Q: What surface of the target does this binder cover?

A: The binder, an antibody Fv, covers a largely helical patch with exposed hydrophobic side chains and polar neighbours. The target is identified only as a cytoplasmic protein.

Q: Here is the target: MKKILLVAFQGQPMCFIHVLLNGLELKTAGHECKIIIEGEATTLIPEIIKESHFLHGLYNQVKEAGLIEGVCKACSMKMQVFEQIEKTGLPLLDDMSGHPGMVKYIEKGFEIVNF

And the starting design: VH: QVQLVQSGAEVKKPGASVKVSCKASGYTSSFLTINWVRQAPGQGLEWMGEILPKYDFKYYDEKFQGRVTMTRDTSISTAYMELSRLRSDDTAVYYCARAHILLNLGLDYWGQGTTVTVSS VL: DIQMTQSPSFLSASVGDRVTITCRASQSIGNNLAWYQQKPEKAPKRLIYKASTLASGVPSRFSGSGSGTEFTLTISSLQPEDFATYYCQQRETLPLTFGQGTKLEIK

A model of the two together, with the target as the first chain:
Amino acid sequence: MKKILLVAFQGQPMCFIHVLLNGLELKTAGHECKIIIEGEATTLIPEIIKESHFLHGLYNQVKEAGLIEGVCKACSMKMQVFEQIEKTGLPLLDDMSGHPGMVKYIEKGFEIVNF
Amino acid sequence: QVQLVQSGAEVKKPGASVKVSCKASGYTSSFLTINWVRQAPGQGLEWMGEILPKYDFKYYDEKFQGRVTMTRDTSISTAYMELSRLRSDDTAVYYCARAHILLNLGLDYWGQGTTVTVSS
Amino acid sequence: DIQMTQSPSFLSASVGDRVTITCRASQSIGNNLAWYQQKPEKAPKRLIYKASTLASGVPSRFSGSGSGTEFTLTISSLQPEDFATYYCQQRETLPLTFGQGTKLEIK
Repeated sequence: MKKILLVAFQGQPMCFIHVLLNGLELKTAGHECKIIIEGEATTLIPEIIKESHFLHGLYNQVKEAGLIEGVCKACSMKMQVFEQIEKTGLPLLDDMSGHPGMVKYIEKGFEIVNF
Repeated sequence: QVQLVQSGAEVKKPGASVKVSCKASGYTSSFLTINWVRQAPGQGLEWMGEILPKYDFKYYDEKFQGRVTMTRDTSISTAYMELSRLRSDDTAVYYCARAHILLNLGLDYWGQGTTVTVSS
Repeated sequence: DIQMTQSPSFLSASVGDRVTITCRASQSIGNNLAWYQQKPEKAPKRLIYKASTLASGVPSRFSGSGSGTEFTLTISSLQPEDFATYYCQQRETLPLTFGQGTKLEIK
């Protein structure tokens, strides 16, 4: 059993699909997976929650599987999507000067994979 | 040996719907998609959309939004494409073709094609 | 949408000739380009993927090159069985798009 932290940084939907699919595959294979959404990827959240977005179904499967650890608070403010993300109820992560800290995941035995 | 086998030819009247099946045999993977591509007589290839059967991910070309539905039955390794409100210019050969959603491999295996004729 | 433009639309050549077909993308697609051969009344067959990687079972006289916006398919010594229509295709972005095709006739 592996522990994998997937960090989504890119704002392109076709980059983000890698995060969603690998997250579902890790869980299906019996591994622990957590997903952090940072950088330009924060801009995807307000659109992907709309039923018309082509990744909506994959995103919901990932969310319902409990894989989303949270969204970078500082990044969401910089990208001007903070208020929209706050309404989602997703955790806003800020324990490293407004950004999600990585050390706690490393100490818990997570391997970190950036996308 | 990977093989895609499609359902037989169809003749339809304008306004009807058609549903084409594509059965995949051989190796299967969570990341393999079935793409639907059509070709009108004497014309080029026109992509219609794709489905990722395991996770029911779908993407339709905008030209077909509202008329096309792609579905699957993973228990029999079969994908379906249904096109509604048929017109005479929907007359074409309809192909299914396999791709990998994450890898840059192109459309590696193709079905034999299904001729759909729409005539008054 | 990314537009794929092939040139020429038609090409006539003799057995043994070197043939080159060009495909241009309306914006960069990196190396996410494939080439297909389609013979009359048959399904297309993949020749090349990742712009330059030869598919299994495809004769070595076929080769692909290019990246970004401009790509070529080359047949180094044309054979009678190479009479077909050739298509390029990108999937850097959705929707997937094809070039309009190049019909190759053998003299």

How should I read the results?

A: Structures and binding outcomes alike are predictions, with no measurements behind them. HC and LC mark the binder's heavy and light chains, each numbered sequentially.

Q: Take HC Ala99Ser, HC Leu105Thr and LC Gly30Ser, at positions with no steady target contact. Do they reduce affinity?

A: Yes, predicted affinity drops sharply, and the variant cannot be placed reliably on the target. The contacts don't explain why, though loop shape may be affected.

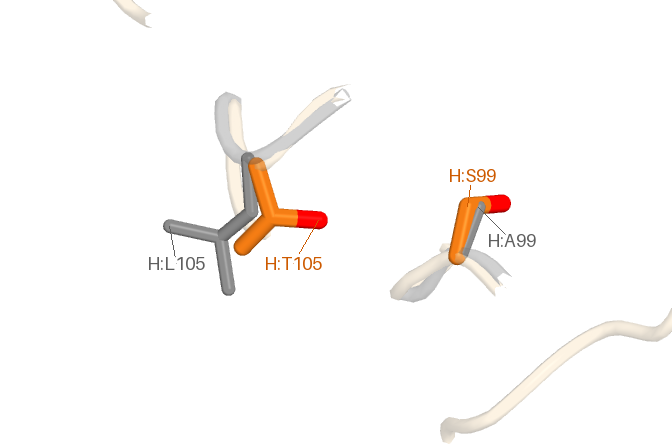
HC Ala99Ser and Leu105Thr, with old side chains gray and new ones orange; target residues, blue in close-ups, are too distant to appear here. In every panel, a dashed line is a polar contact in that particular model; a bond that most other predictions lack is treated as absent in the text.

Q: HC Tyr55 touches target Leu21 and Leu24 and hydrogen-bonds to Glu25 and Gln61, while HC Tyr59 meets target Phe54. Do HC Tyr55Phe and Tyr59Gln undermine what the running best does well?

A: Yes, severely in the prediction, leaving no dependable binding orientation. Losing the hydroxyl at HC 55 or the aromatic ring at HC 59 could be responsible.

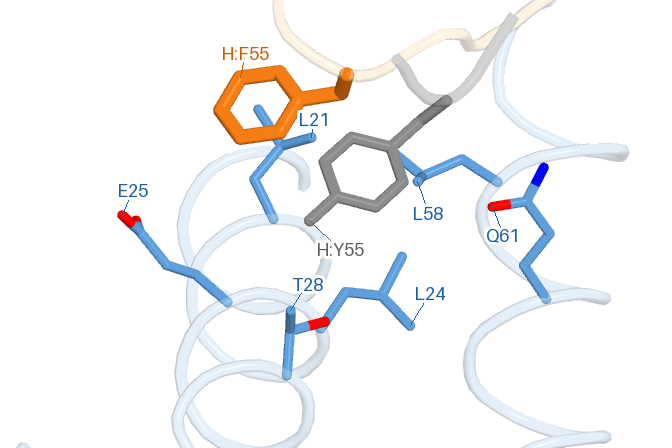
HC Tyr55Phe with target Leu21, Leu24, Glu25 and Gln61.

Q: HC Ser30 hydrogen-bonds to target Glu25, and HC Leu102 rests against target His18 and Leu21. I only have budget for improvements. Does HC Ser30Thr with Leu102Ile qualify?

A: It doesn't; expected binding falls steeply, and the complex is uncertain. Both replacements branch close to the backbone, which may fit poorly despite their familiar chemistry.

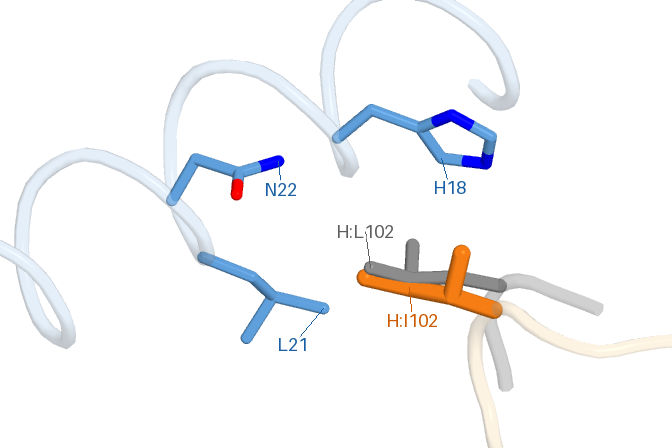
HC Leu102Ile with target His18, Leu21 and Asn22.

Q: HC Phe31, in CDR-H1, touches target Leu21 and Glu25; HC Leu105, in CDR-H3, has no steady partner. Is HC Phe31Met with Leu105Lys beneficial, detrimental or neutral?

A: Beneficial, as computed, and this becomes the running best. The methionine keeps both contacts, while the lysine makes no lasting one. A flexible side chain may fit better than the ring, or lysine may suit the loop's surroundings, but their effects cannot be separated.

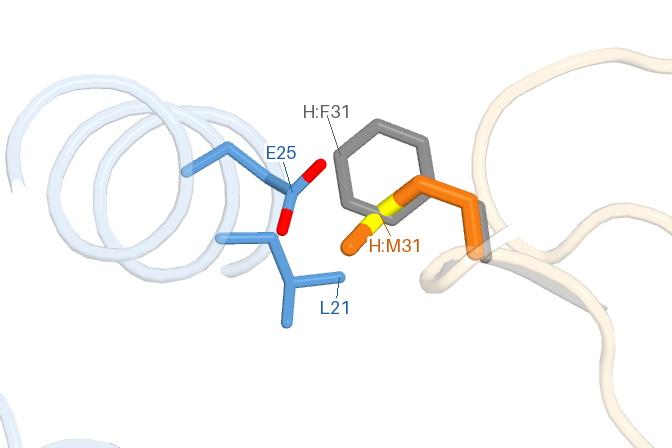
HC Phe31Met with target Leu21 and Glu25.

Q: HC Met31, Leu52 and Tyr55 all touch target Leu21, and the tyrosine still hydrogen-bonds to target Glu25. I need at least a match for the running best. Does combining HC Met31Arg, Leu52Met and Tyr55His clear that bar?

A: No, it is predicted to fall far short, with no trustworthy bound arrangement. Arginine and histidine may be too polar around target Leu21.

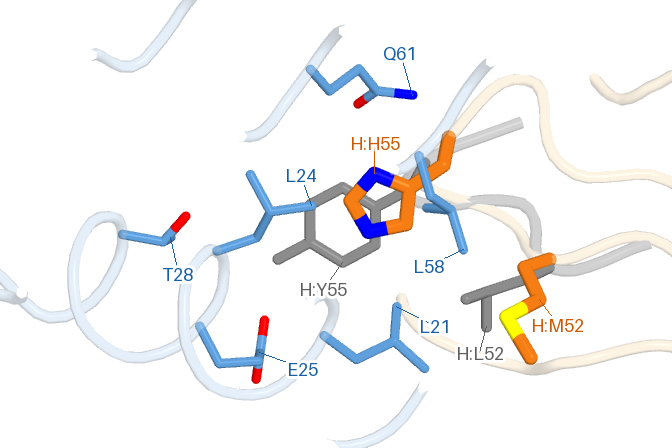
HC Tyr55His and Leu52Met with target Leu21, Leu24, Glu25 and Gln61.

Q: HC Lys54 forms a salt bridge with target Glu25; HC Leu32 and Asp108 lack steady contacts. Do HC Leu32Tyr, Lys54Arg and Asp108Glu lower affinity?

A: Yes, modelled affinity is much lower, and the binder's placement is unclear. The charges are unchanged, but each side chain grows, so crowding is one possibility.

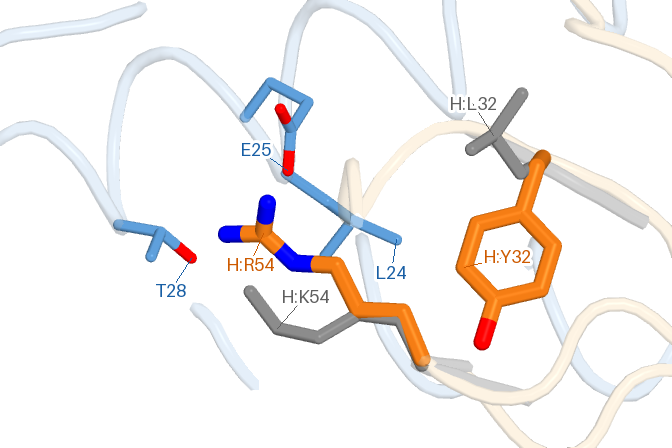
HC Lys54Arg and Leu32Tyr with target Leu24, Glu25 and Thr28.

Q: HC Phe57 sits against target Ile17, Phe54 and Leu58, and HC Ser30 bonds to target Glu25. Do HC Ser30Tyr and Phe57Trp undermine the running best?

A: Yes, predicted binding suffers greatly, and no convincing complex emerges. Tryptophan may be too large for that hydrophobic patch, or tyrosine may place its hydroxyl beyond the serine's partner.

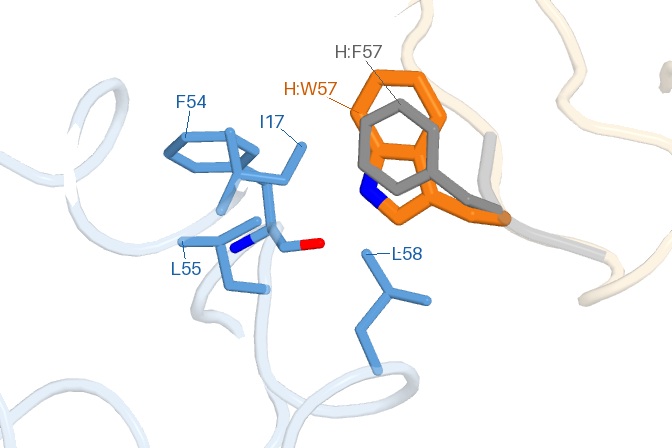
HC Phe57Trp with target Ile17, Phe54, Leu55 and Leu58.

Q: HC Met31 contacts target Leu21 and Glu25, and HC Ile101 contacts target Ile17 and Leu21. Does HC Met31Tyr with Ile101Phe earn a place in my budget?

A: It doesn't; computed binding is far weaker, without a reliable structure. Two rings may crowd target Leu21, although the starting design accommodates one at HC 31.

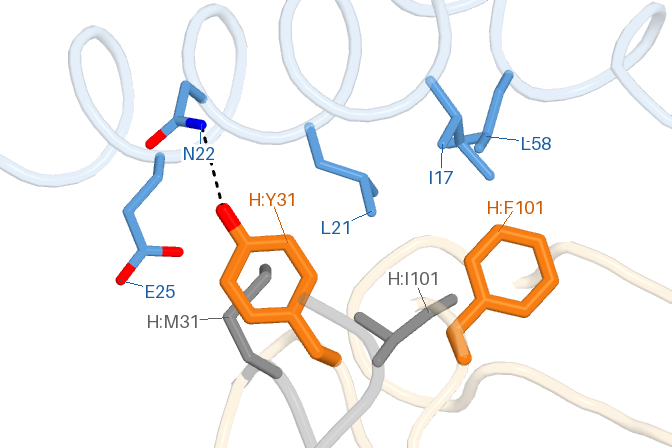
HC Ile101Phe and Met31Tyr with target Ile17, Leu21 and Glu25.

Q: Neither HC Asp56, in CDR-H2, nor LC Thr93, in CDR-L3, steadily touches the target. Which label fits HC Asp56Arg with LC Thr93Asp?

A: Beneficial in the prediction, so both carry forward. HC Arg56 lies against target Gly57 and Gln61, makes backbone hydrogen bonds with Leu58 and Gln61, and forms a salt bridge with Glu64. LC Asp93 gains no partner, and HC Tyr55 loses contact with target Leu58. Arginine's reach and positive charge plausibly explain the gain, though it isn't tested alone.

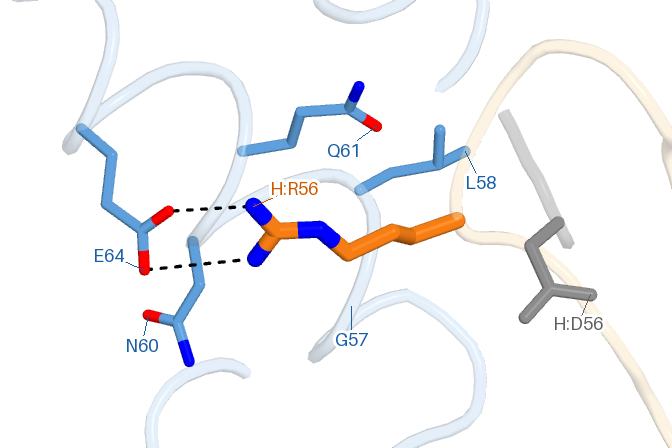
HC Asp56Arg with target Gly57, Leu58, Gln61 and Glu64.

Q: HC Tyr55 now touches target Leu21, Leu24 and Glu25; HC Phe57 touches target Ile17, Phe54, Leu55 and Leu58. Is HC Tyr55Gly with Phe57Leu at least as good as the running best?

A: No, it is expected to bind far worse, and its position is unresolved. Removing both rings probably sacrifices substantial packing, along with the tyrosine's hydrogen bond.

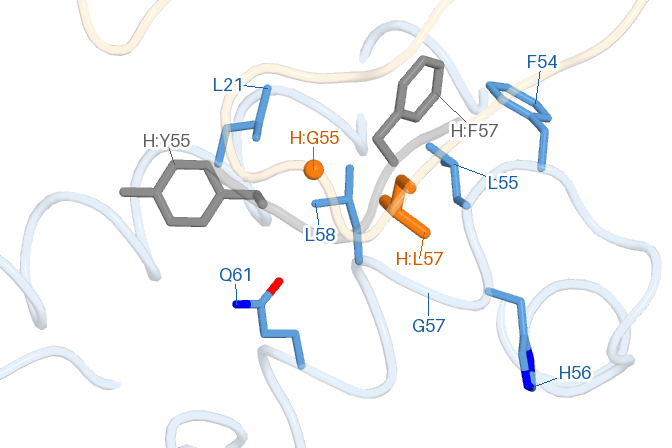
HC Tyr55Gly and Phe57Leu with target Leu21, Phe54, Leu55 and Leu58.

Q: HC Lys54 pairs with target Glu25, while HC Ile101 and Leu102 cover target Ile17, His18 and Leu21. Do HC Lys54Thr, Ile101Met and Leu102Phe reduce affinity?

A: Yes, predicted affinity plunges, with no clear binding mode. Threonine cannot keep the salt bridge, and the reshaped CDR-H3 side chains may fit the helix poorly.

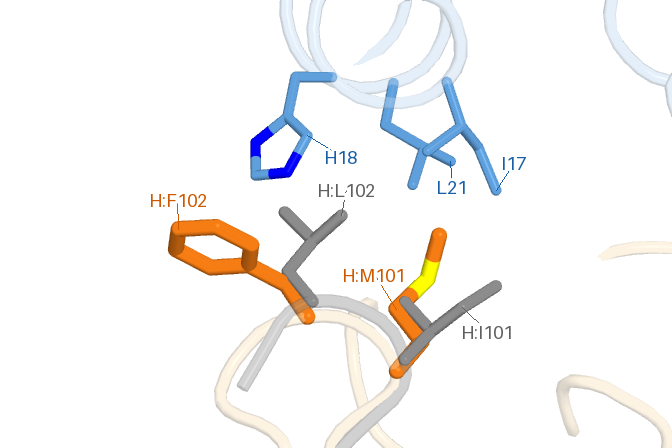
HC Leu102Phe and Ile101Met with target Ile17, His18 and Leu21.

Q: HC Pro53 and His100 have no consistent target contacts. Do HC Pro53Leu and His100Asn undermine binding?

A: No, the variant roughly keeps pace in the prediction, and the running best stays. Neither new residue engages the target. HC Tyr55 gains contact with target Gln61, while it and HC Ile101 lose target Leu21, shifts that may offset each other.

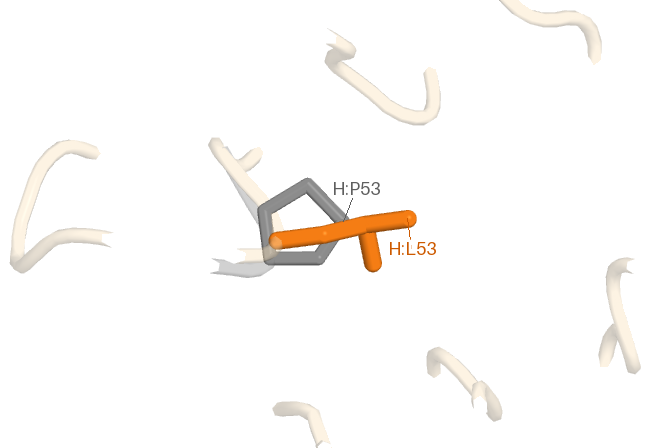
HC Pro53Leu, with no target residue near enough to draw.

Q: HC Leu32, HC Pro53 and LC Pro95 also lack steady contacts. Do HC Leu32Asp, HC Pro53Leu and LC Pro95Glu together qualify for my budget?

A: They qualify; modelled binding goes up, making this the running best. None engages the target directly. HC Tyr55 gains a hydrogen bond to target Thr28 and contact with Gln61 but loses Leu21, and HC Phe57 loses target Ile17 and Leu55. The loops may settle differently, though no single replacement can take the credit.

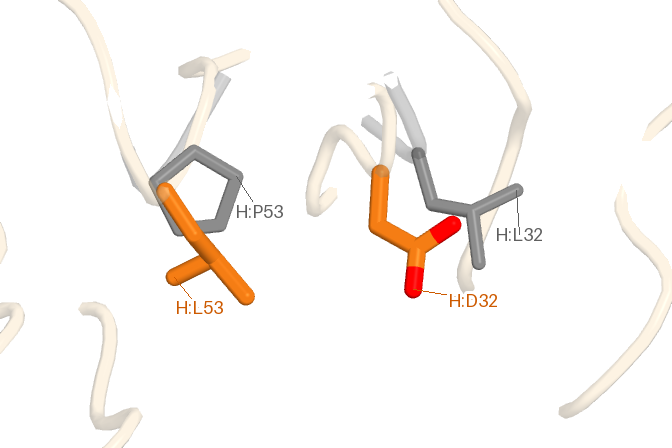
HC Leu32Asp and Pro53Leu, with no target residue near enough to draw.

Q: HC Ser30 still bonds to target Glu25, and HC Leu102 meets target His18 and Leu21. How would you label HC Ser30Arg with Leu102Asn?

A: Strongly detrimental to predicted binding. The arginine forms a salt bridge with target Glu25, while the asparagine keeps target His18 but loses Leu21. Elsewhere, some hydrophobic contacts return and HC Tyr55 loses target Gln61. Giving up nonpolar cover at target Leu21 may cost more than the salt bridge repays.

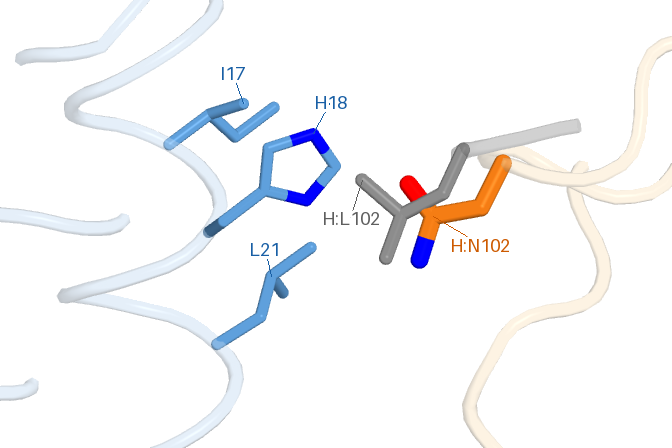
HC Leu102Asn with target Ile17, His18 and Leu21.

Q: HC Arg56 engages target Gly57, Leu58, Gln61 and Glu64; HC Asp32 and LC Glu95 have no steady partners. Do the reversions HC Asp32Leu, HC Arg56Asp and LC Glu95Pro at least match the running best?

A: No, computed binding falls far short. HC Asp56 keeps the packing and backbone hydrogen bonds but loses the salt bridge, while HC Phe57 regains target Ile17 and Leu55. This suggests that the charge facing target Glu64 matters, although the other reversions may contribute.

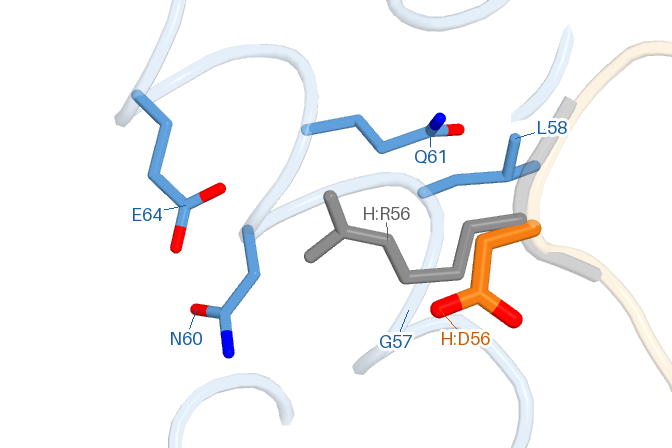
HC Arg56Asp with target Gly57, Leu58, Gln61 and Glu64.

Q: Which design is best overall?

A: The one carrying HC Phe31Met, Leu32Asp, Pro53Leu, Asp56Arg and Leu105Lys, plus LC Thr93Asp and Pro95Glu. It is predicted to bind far better than the start, with a confidently modelled interface.

Its sequence: VH: QVQLVQSGAEVKKPGASVKVSCKASGYTSSMDTINWVRQAPGQGLEWMGEILLKYRFKYYDEKFQGRVTMTRDTSISTAYMELSRLRSDDTAVYYCARAHILLNKGLDYWGQGTTVTVSS VL: DIQMTQSPSFLSASVGDRVTITCRASQSIGNNLAWYQQKPEKAPKRLIYKASTLASGVPSRFSGSGSGTEFTLTISSLQPEDFATYYCQQREDLELTFGQGTKLEIK

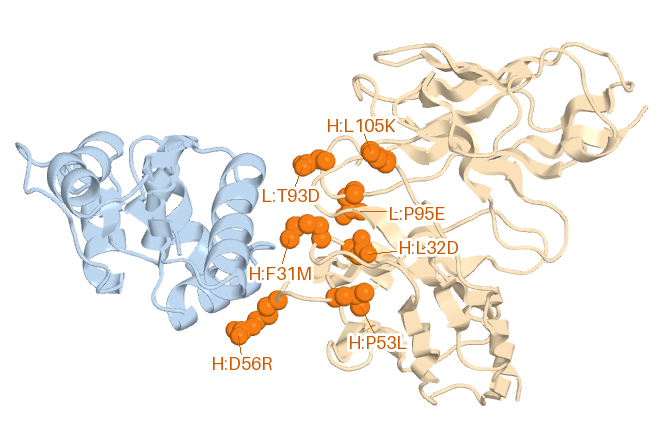
The final complex, with the target pale blue, the binder pale orange and side chains that differ from the start as orange spheres.

Q: What does this target want from a binder?

A: The predictions favor hydrophobic cover bordered by polar bonds. HC Met31, Ile101 and Leu102 supply nonaromatic side chains around target Leu21. The rings of HC Phe57 and Tyr59 join LC Leu94 against target Phe54. HC Ser30 and Tyr55 offer hydroxyls near target Glu25, with the tyrosine also bonding to target Thr28, and the long, positive HC Arg56 reaches target Glu64.

They disfavor variants that remove the HC Tyr55 hydroxyl, resize HC Phe57, enlarge HC Ser30, reshape HC Ile101 or Leu102, or return an acid to HC 56. Variants replacing HC Lys54 also fare poorly, although its salt bridge is absent from the final interface. Because the replacements come in groups, each preference is an inference. Overall, the predictions favor preserving the central packing and seeking gains at neighbouring loop positions.